Mutating an antibody Fv against a TusA family sulfurtransferase

The target was a sulfurtransferase of the TusA family from Bacteroidia, possibly one domain of a larger protein. The site covered its N-terminal helix, the charged loop that follows, and neighbouring strands with several hydrophobic side chains.

Target sequence: MTQEELLTIKADTSVDARGTSCPGPLLAAKKAIGTIEKGQIMEVLSADEGTRNDIPKWCNKKGFECLGTVEESGFYKIYLKK

Starting Fv: VH: QVQLVQSGAEVKKPGASVKVSCKASGYNIKLAVIHWVRQAPGQGLEWMGETHNPVDRETYNEKFKGKATMTRDTSTSTAYMELSSLRSEDTAVYYCTIRTTKENYLEYWGQGTLVTVSS VL: DIVMTQTPLSLSVTPGQPASISCRSSQSVQDLVGINYLEWYLQKPGQSPKLLIYKGSNRASGVPDRFSGSGSGTGFTLKISRVEAEDVGVYYCFQNYRPSTTFGGGTKLEIK

H: and L: mark the antibody's heavy and light chains, and residues without a prefix belong to the target. Numbering is sequential along each chain. All structures were modelled, and every ranking is a prediction drawn from them rather than a measurement. Each design was built from and compared with the working design, meaning the best so far, and its mutations were kept only if it ranked better.

1. The first design was H:P54->Y + H:V55->D + H:R57->W, all in CDR-H2. The proline had rested on M1, and the valine among M1, I9, I41 and L67. The arginine had formed a salt bridge with D12 and a hydrogen bond to the K10 backbone. This ranked far worse than the start. No reliable pose emerged, but putting a charge in a hydrophobic patch and removing a salt bridge were both plausible costs.

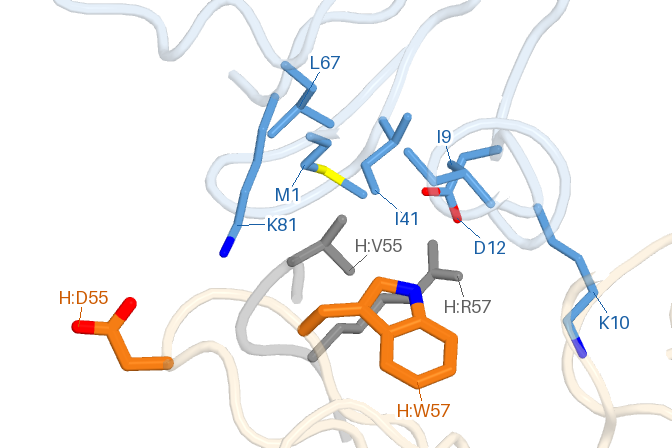
H:V55->D and H:R57->W overlaid on the earlier pose near I9, D12 and I41, with old side chains gray, new ones orange and target residues blue. Here and below, any dashes link polar atoms that lie close in one sampled model; the description keeps to bonds found in a majority of the models.

2. In H:L31->W + H:T100->R + L:N96->K, the original leucine had packed against E5, the threonine had grazed T8, and the CDR-L3 asparagine had hydrogen-bonded to K10. The design ranked far worse and could not be placed with confidence. Repulsion between the new lysine and K10 may have contributed.

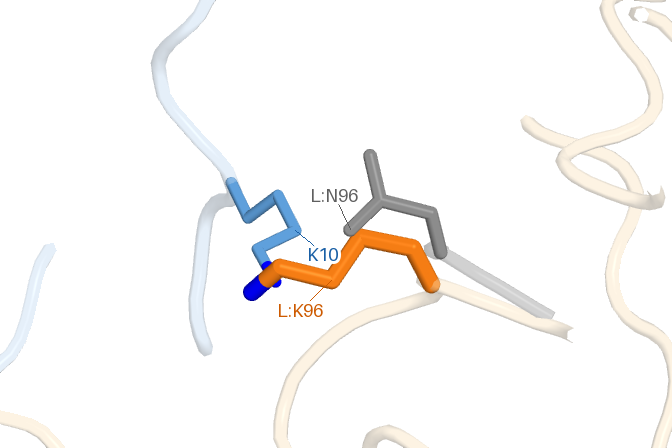
L:N96->K beside K10, overlaid on the earlier pose.

3. H:T101->K + L:L32->K replaced a CDR-H3 threonine lying against E4, E5 and T8, and a CDR-L1 leucine lying against S14, D16 and L45. It ranked worse. H:K101 gained a salt bridge to E5 but left E4 and T8, while L:K32 left D16 and L45. CDR-L3 also lost contacts with A11, D12 and S14. One new charge pair apparently did not repay the lost packing.

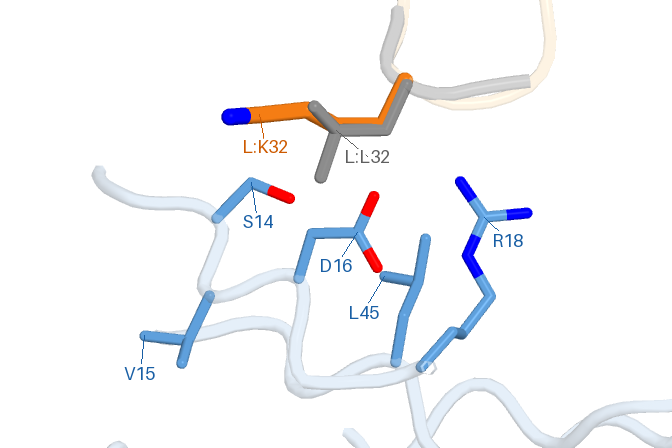
L:L32->K with S14, D16, R18 and L45.

4. Next came H:E50->Q + H:H52->D + H:R57->L. These CDR-H2 residues had supplied a salt bridge to K10, a hydrogen bond to T8 and a salt bridge to D12, respectively. The result ranked far worse, with no dependable pose. Removing the charged partners of both K10 and D12 was a likely cause.

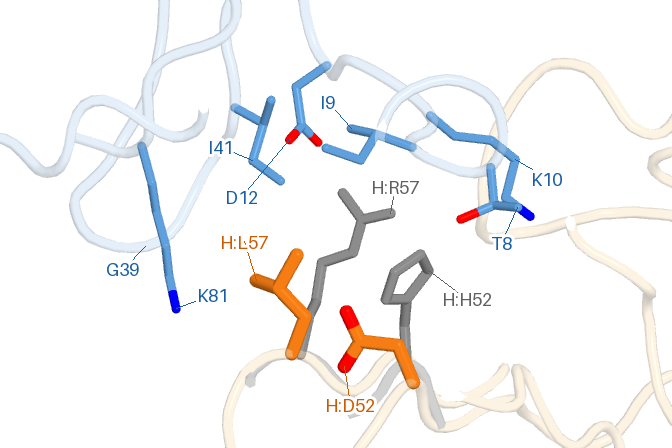
H:R57->L and H:H52->D on the earlier pose, near T8, K10 and D12.

5. H:V33->K + H:R57->S + L:V33->F changed a CDR-H1 valine that skimmed T8, the arginine paired with D12, and a CDR-L1 valine resting on F75. It too ranked far worse. The model gave no trustworthy placement, so the missing arginine could not be separated from possible crowding by the two larger side chains.

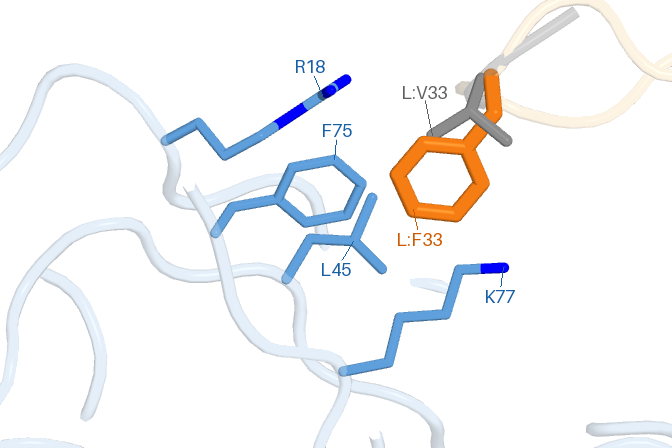
L:V33->F on the earlier pose, near L45 and F75.

6. Before H:L31->D + H:E50->R + L:Y97->N, the leucine had touched E5, the glutamate had paired with K10, and the tyrosine had brushed K10 and S14. The ranking was far worse, and the pose uncertain. In the original arrangement, the aspartate would have faced E5 and the arginine K10, suggesting charge repulsion in two places.

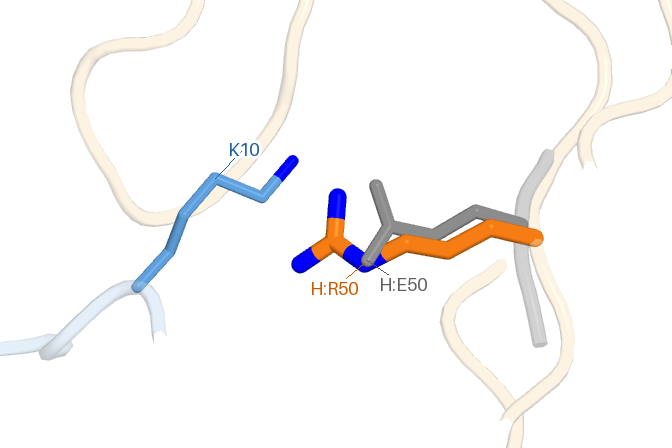
H:E50->R next to K10, overlaid on the earlier pose.

7. H:P54->L + H:R57->N + L:L32->Q altered the proline on M1, the arginine holding K10 and D12, and the leucine on S14, D16 and L45. This design ranked far worse. H:L54 reached both M1 and E5, but H:N57 made only glancing contacts. L:Q32 kept just L45, losing the backbone hydrogen bond to R18 as well, and L:R98 let go of S14. Those losses probably outweighed any added packing on the helix.

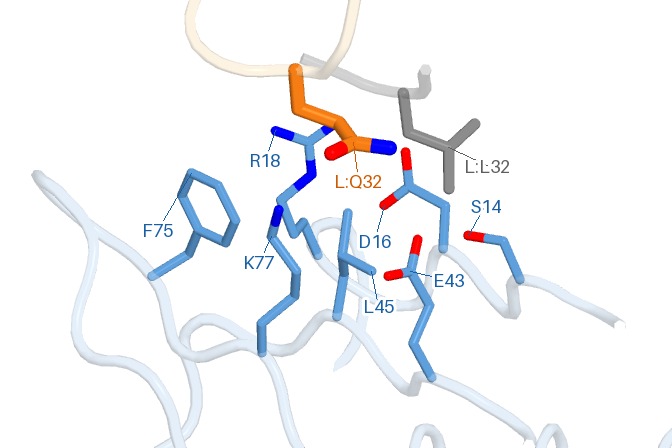
L:L32->Q among S14, D16, R18 and L45.

8. With H:R57->E + L:D31->P + L:V33->L, the residues replaced were the partner of D12, a CDR-L1 aspartate without lasting target contact, and the valine on F75. It ranked far worse, leaving the starting Fv as the working design. There was no convincing pose to inspect, though glutamate could have repelled D12 and proline could have bent CDR-L1.

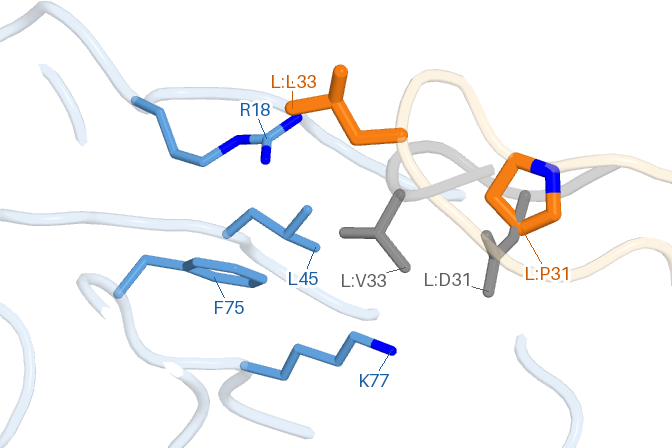
L:V33->L and L:D31->P on the earlier pose, with R18, L45 and F75.

9. H:P54->L + H:D56->N changed the proline on M1 and a CDR-H2 aspartate with a backbone hydrogen bond to K81. The pair ranked better and became the working design. H:L54 packed against M1 and E5, and H:N56 preserved the K81 bond. H:R57 picked up I41, and H:R99 hydrogen-bonded to the T8 backbone, although it also came near the like-charged K10. Packing was lost between H:T101 and T8 and between L:N96 and K10. Leucine plausibly covered the helix more fully, but neither mutation was tested alone. Its presence in design 7 suggested that the other two mutations had caused that drop.

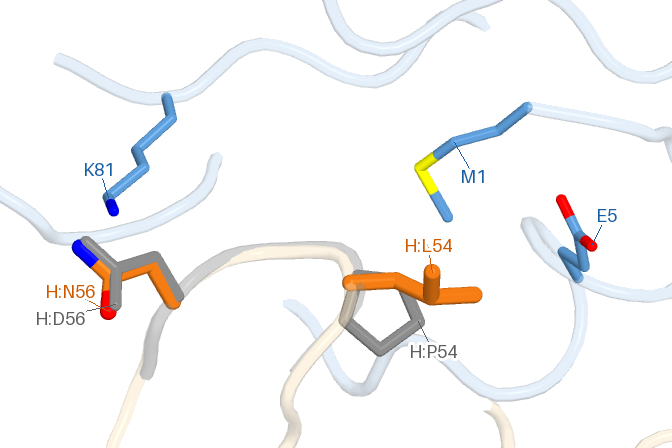
H:P54->L and H:D56->N with M1, E5 and K81.

10. On that background, H:L31->I + H:V33->E + L:R98->L replaced two CDR-H1 residues lightly touching E5 and T8, and a CDR-L3 arginine hydrogen-bonded to S14 and the A11 backbone. The design ranked far worse and yielded no reliable complex. A leucine side chain cannot make those bonds, and the glutamate may have been poorly accommodated near T8.

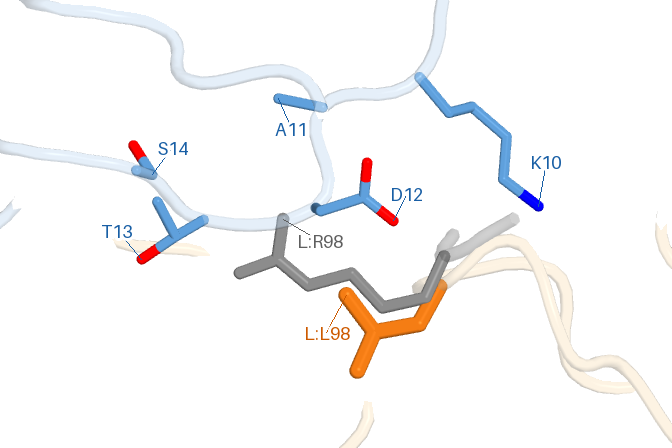
L:R98->L beside the target stretch from K10 to S14.

11. H:V55->L + H:N56->E + L:R98->K involved the valine in the hydrophobic patch, the asparagine at K81 and the arginine at A11 and S14. It ranked far worse. H:L55 retained all the valine's partners, but H:E56 lost the K81 bond, L:K98 kept only a backbone bond to K10, and H:N104 stopped packing against T8. Lysine preserved the charge, so the reach and multiple hydrogen-bond donors of arginine may have been what mattered at L:98.

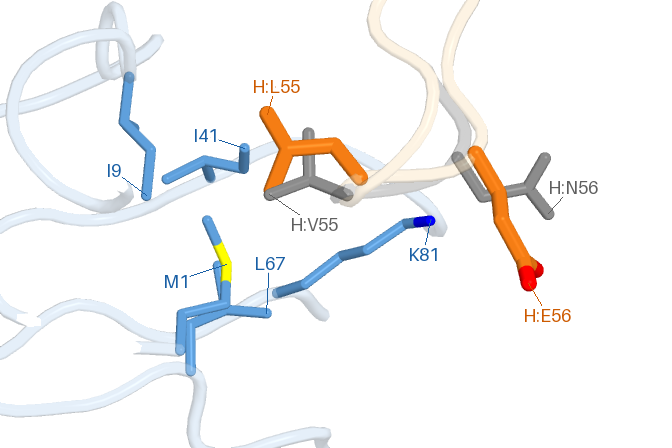
H:V55->L and H:N56->E with M1, I9, I41, L67 and K81.

12. H:N104->F + L:P99->Y put aromatic rings in both CDR3 loops. The asparagine had touched T8 and hydrogen-bonded to the L7 backbone, while the proline had lain along K10, A11 and D12. This one ranked worse. H:F104 kept T8 without the L7 bond, and L:Y99 kept its packing and bonded to the K10 backbone. Despite some gains elsewhere, H:V55 lost M1 and L67 and H:N56 lost its K81 bond, as though the added bulk had shifted the Fv.

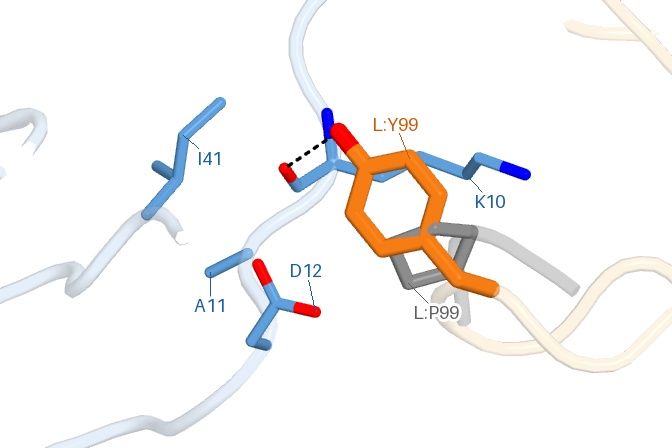
L:P99->Y with K10, A11, D12 and I41.

13. In H:T101->P + H:E107->V + L:Q30->V, only the threonine had made steady target contact, with E4 and E5. The design ranked better, and all three mutations entered the working design. H:P101 packed against E4, E5 and also T8, and L:R98 gained T13. Neither valine made steady contact. The compact proline ring may have fitted the helix and stiffened CDR-H3, though indirect help from the valines remained possible.

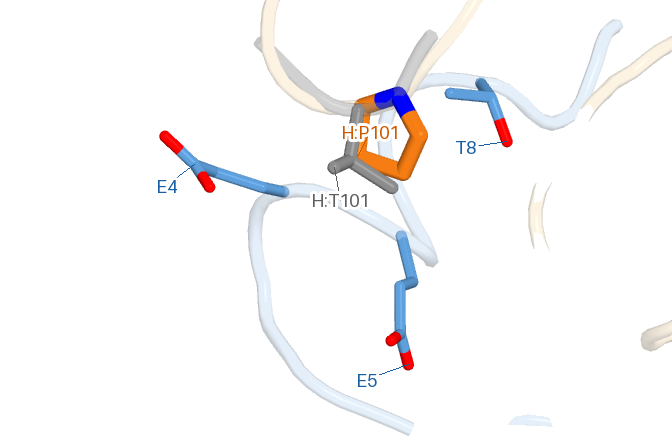
H:T101->P against E4, E5 and T8.

14. H:R57->K + H:P101->N + L:P99->I replaced the arginine contacting K10, D12 and I41, the proline on the helix, and the proline along K10 to D12. The combination ranked far worse. H:K57 held D12 and I41 but lost the K10 backbone bond. H:N101 kept only E4, L:I99 kept only D12, and L:R98 came away from A11, T13 and S14. The prolines may have helped by shaping their loops as well as by packing.

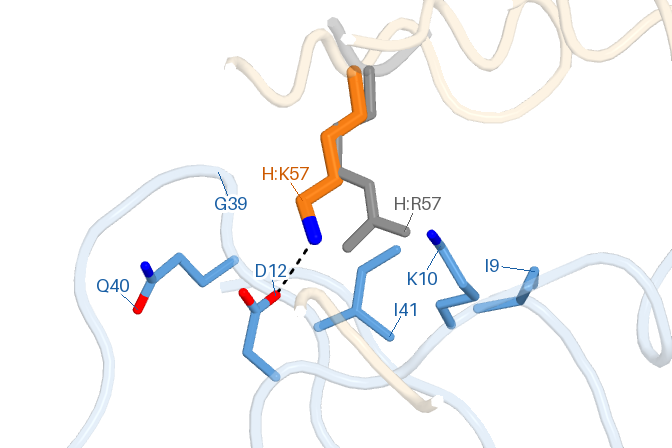
H:R57->K near K10, D12 and I41.

15. For H:P101->L + L:Y97->M, the outgoing proline had covered E4, E5 and T8, and the tyrosine had only skirted K10, A11 and S14. Again the design ranked far worse. H:L101 missed T8, L:M97 merely grazed K10, and light-chain packing on T13 and S14 was lost. Shape seemed to matter more than hydrophobicity at H:101, but these modest contact changes did not fully explain so large a drop.

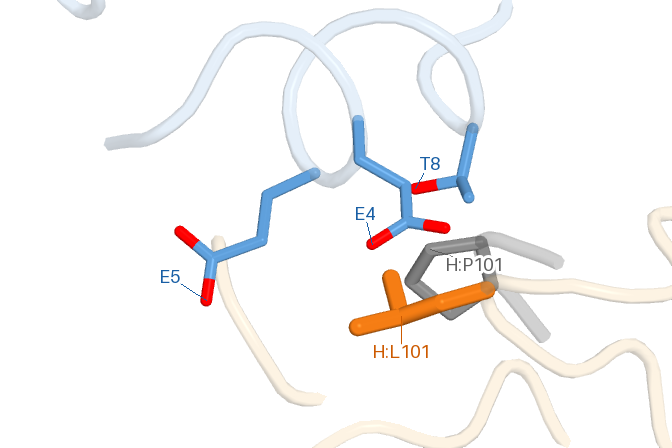
H:P101->L facing E4, E5 and T8.

16. L:N96->L + L:P99->D exchanged the asparagine hydrogen-bonded to K10 and the proline along K10, A11 and D12. It ranked far worse. Both new residues scarcely reached the target. L:T101 gained a hydrogen bond to K10, but L:R98 lost its bond to A11, H:N56 its bond to K81, and H:R99 its packing on K10. Leucine offered K10 no polar partner, and aspartate was probably unwelcome beside D12.

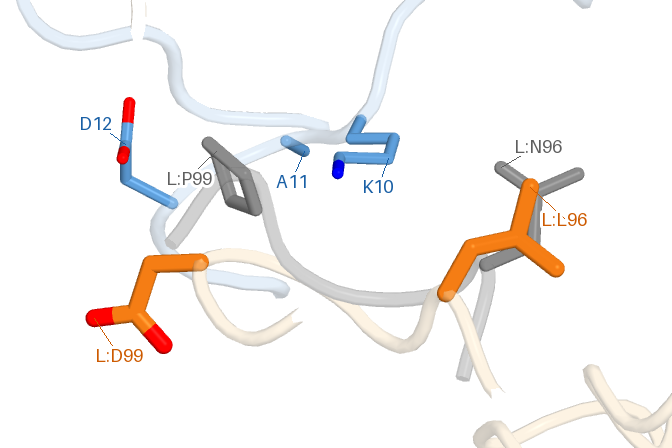
L:P99->D and L:N96->L with K10, A11 and D12.

The best overall was design 13, carrying H:P54->L + H:D56->N + H:T101->P + H:E107->V + L:Q30->V. It ranked far better than the start in predicted binding, and its interface was modelled with confidence.

Final Fv: VH: QVQLVQSGAEVKKPGASVKVSCKASGYNIKLAVIHWVRQAPGQGLEWMGETHNLVNRETYNEKFKGKATMTRDTSTSTAYMELSSLRSEDTAVYYCTIRTPKENYLVYWGQGTLVTVSS VL: DIVMTQTPLSLSVTPGQPASISCRSSQSVVDLVGINYLEWYLQKPGQSPKLLIYKGSNRASGVPDRFSGSGSGTGFTLKISRVEAEDVGVYYCFQNYRPSTTFGGGTKLEIK

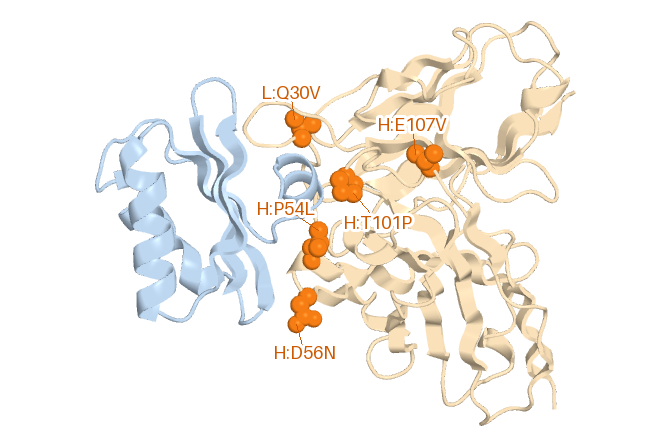
The whole final complex, with the target pale blue, the Fv pale orange, and side chains that differ from the start as orange spheres.

For this target, the predictions favored precise polar partners along K10 to S14: an acid at H:50 and an amide at L:96 for K10, arginine at H:57 for D12 and the K10 backbone, and arginine at L:98 for A11 and S14, with proline beside it at L:99. On the helix they favored leucine at H:54, proline at H:101, and hydrogen bonds from H:H52 and H:N104. Aliphatic side chains covered the hydrophobic surfaces, with H:V55 on M1, I9, I41 and L67, L:L32 on L45, and L:V33 on F75, while the CDR-H2 backbone held K81.

Every design combined mutations, so these preferences at single positions remained inferences. The predictions argued against new positive charges facing K10, acids near D12 or in the hydrophobic patch, polar replacements for L:L32, and added aromatic bulk. They also favored keeping H:R57 and L:R98, since even lysine failed to reproduce their hydrogen bonds.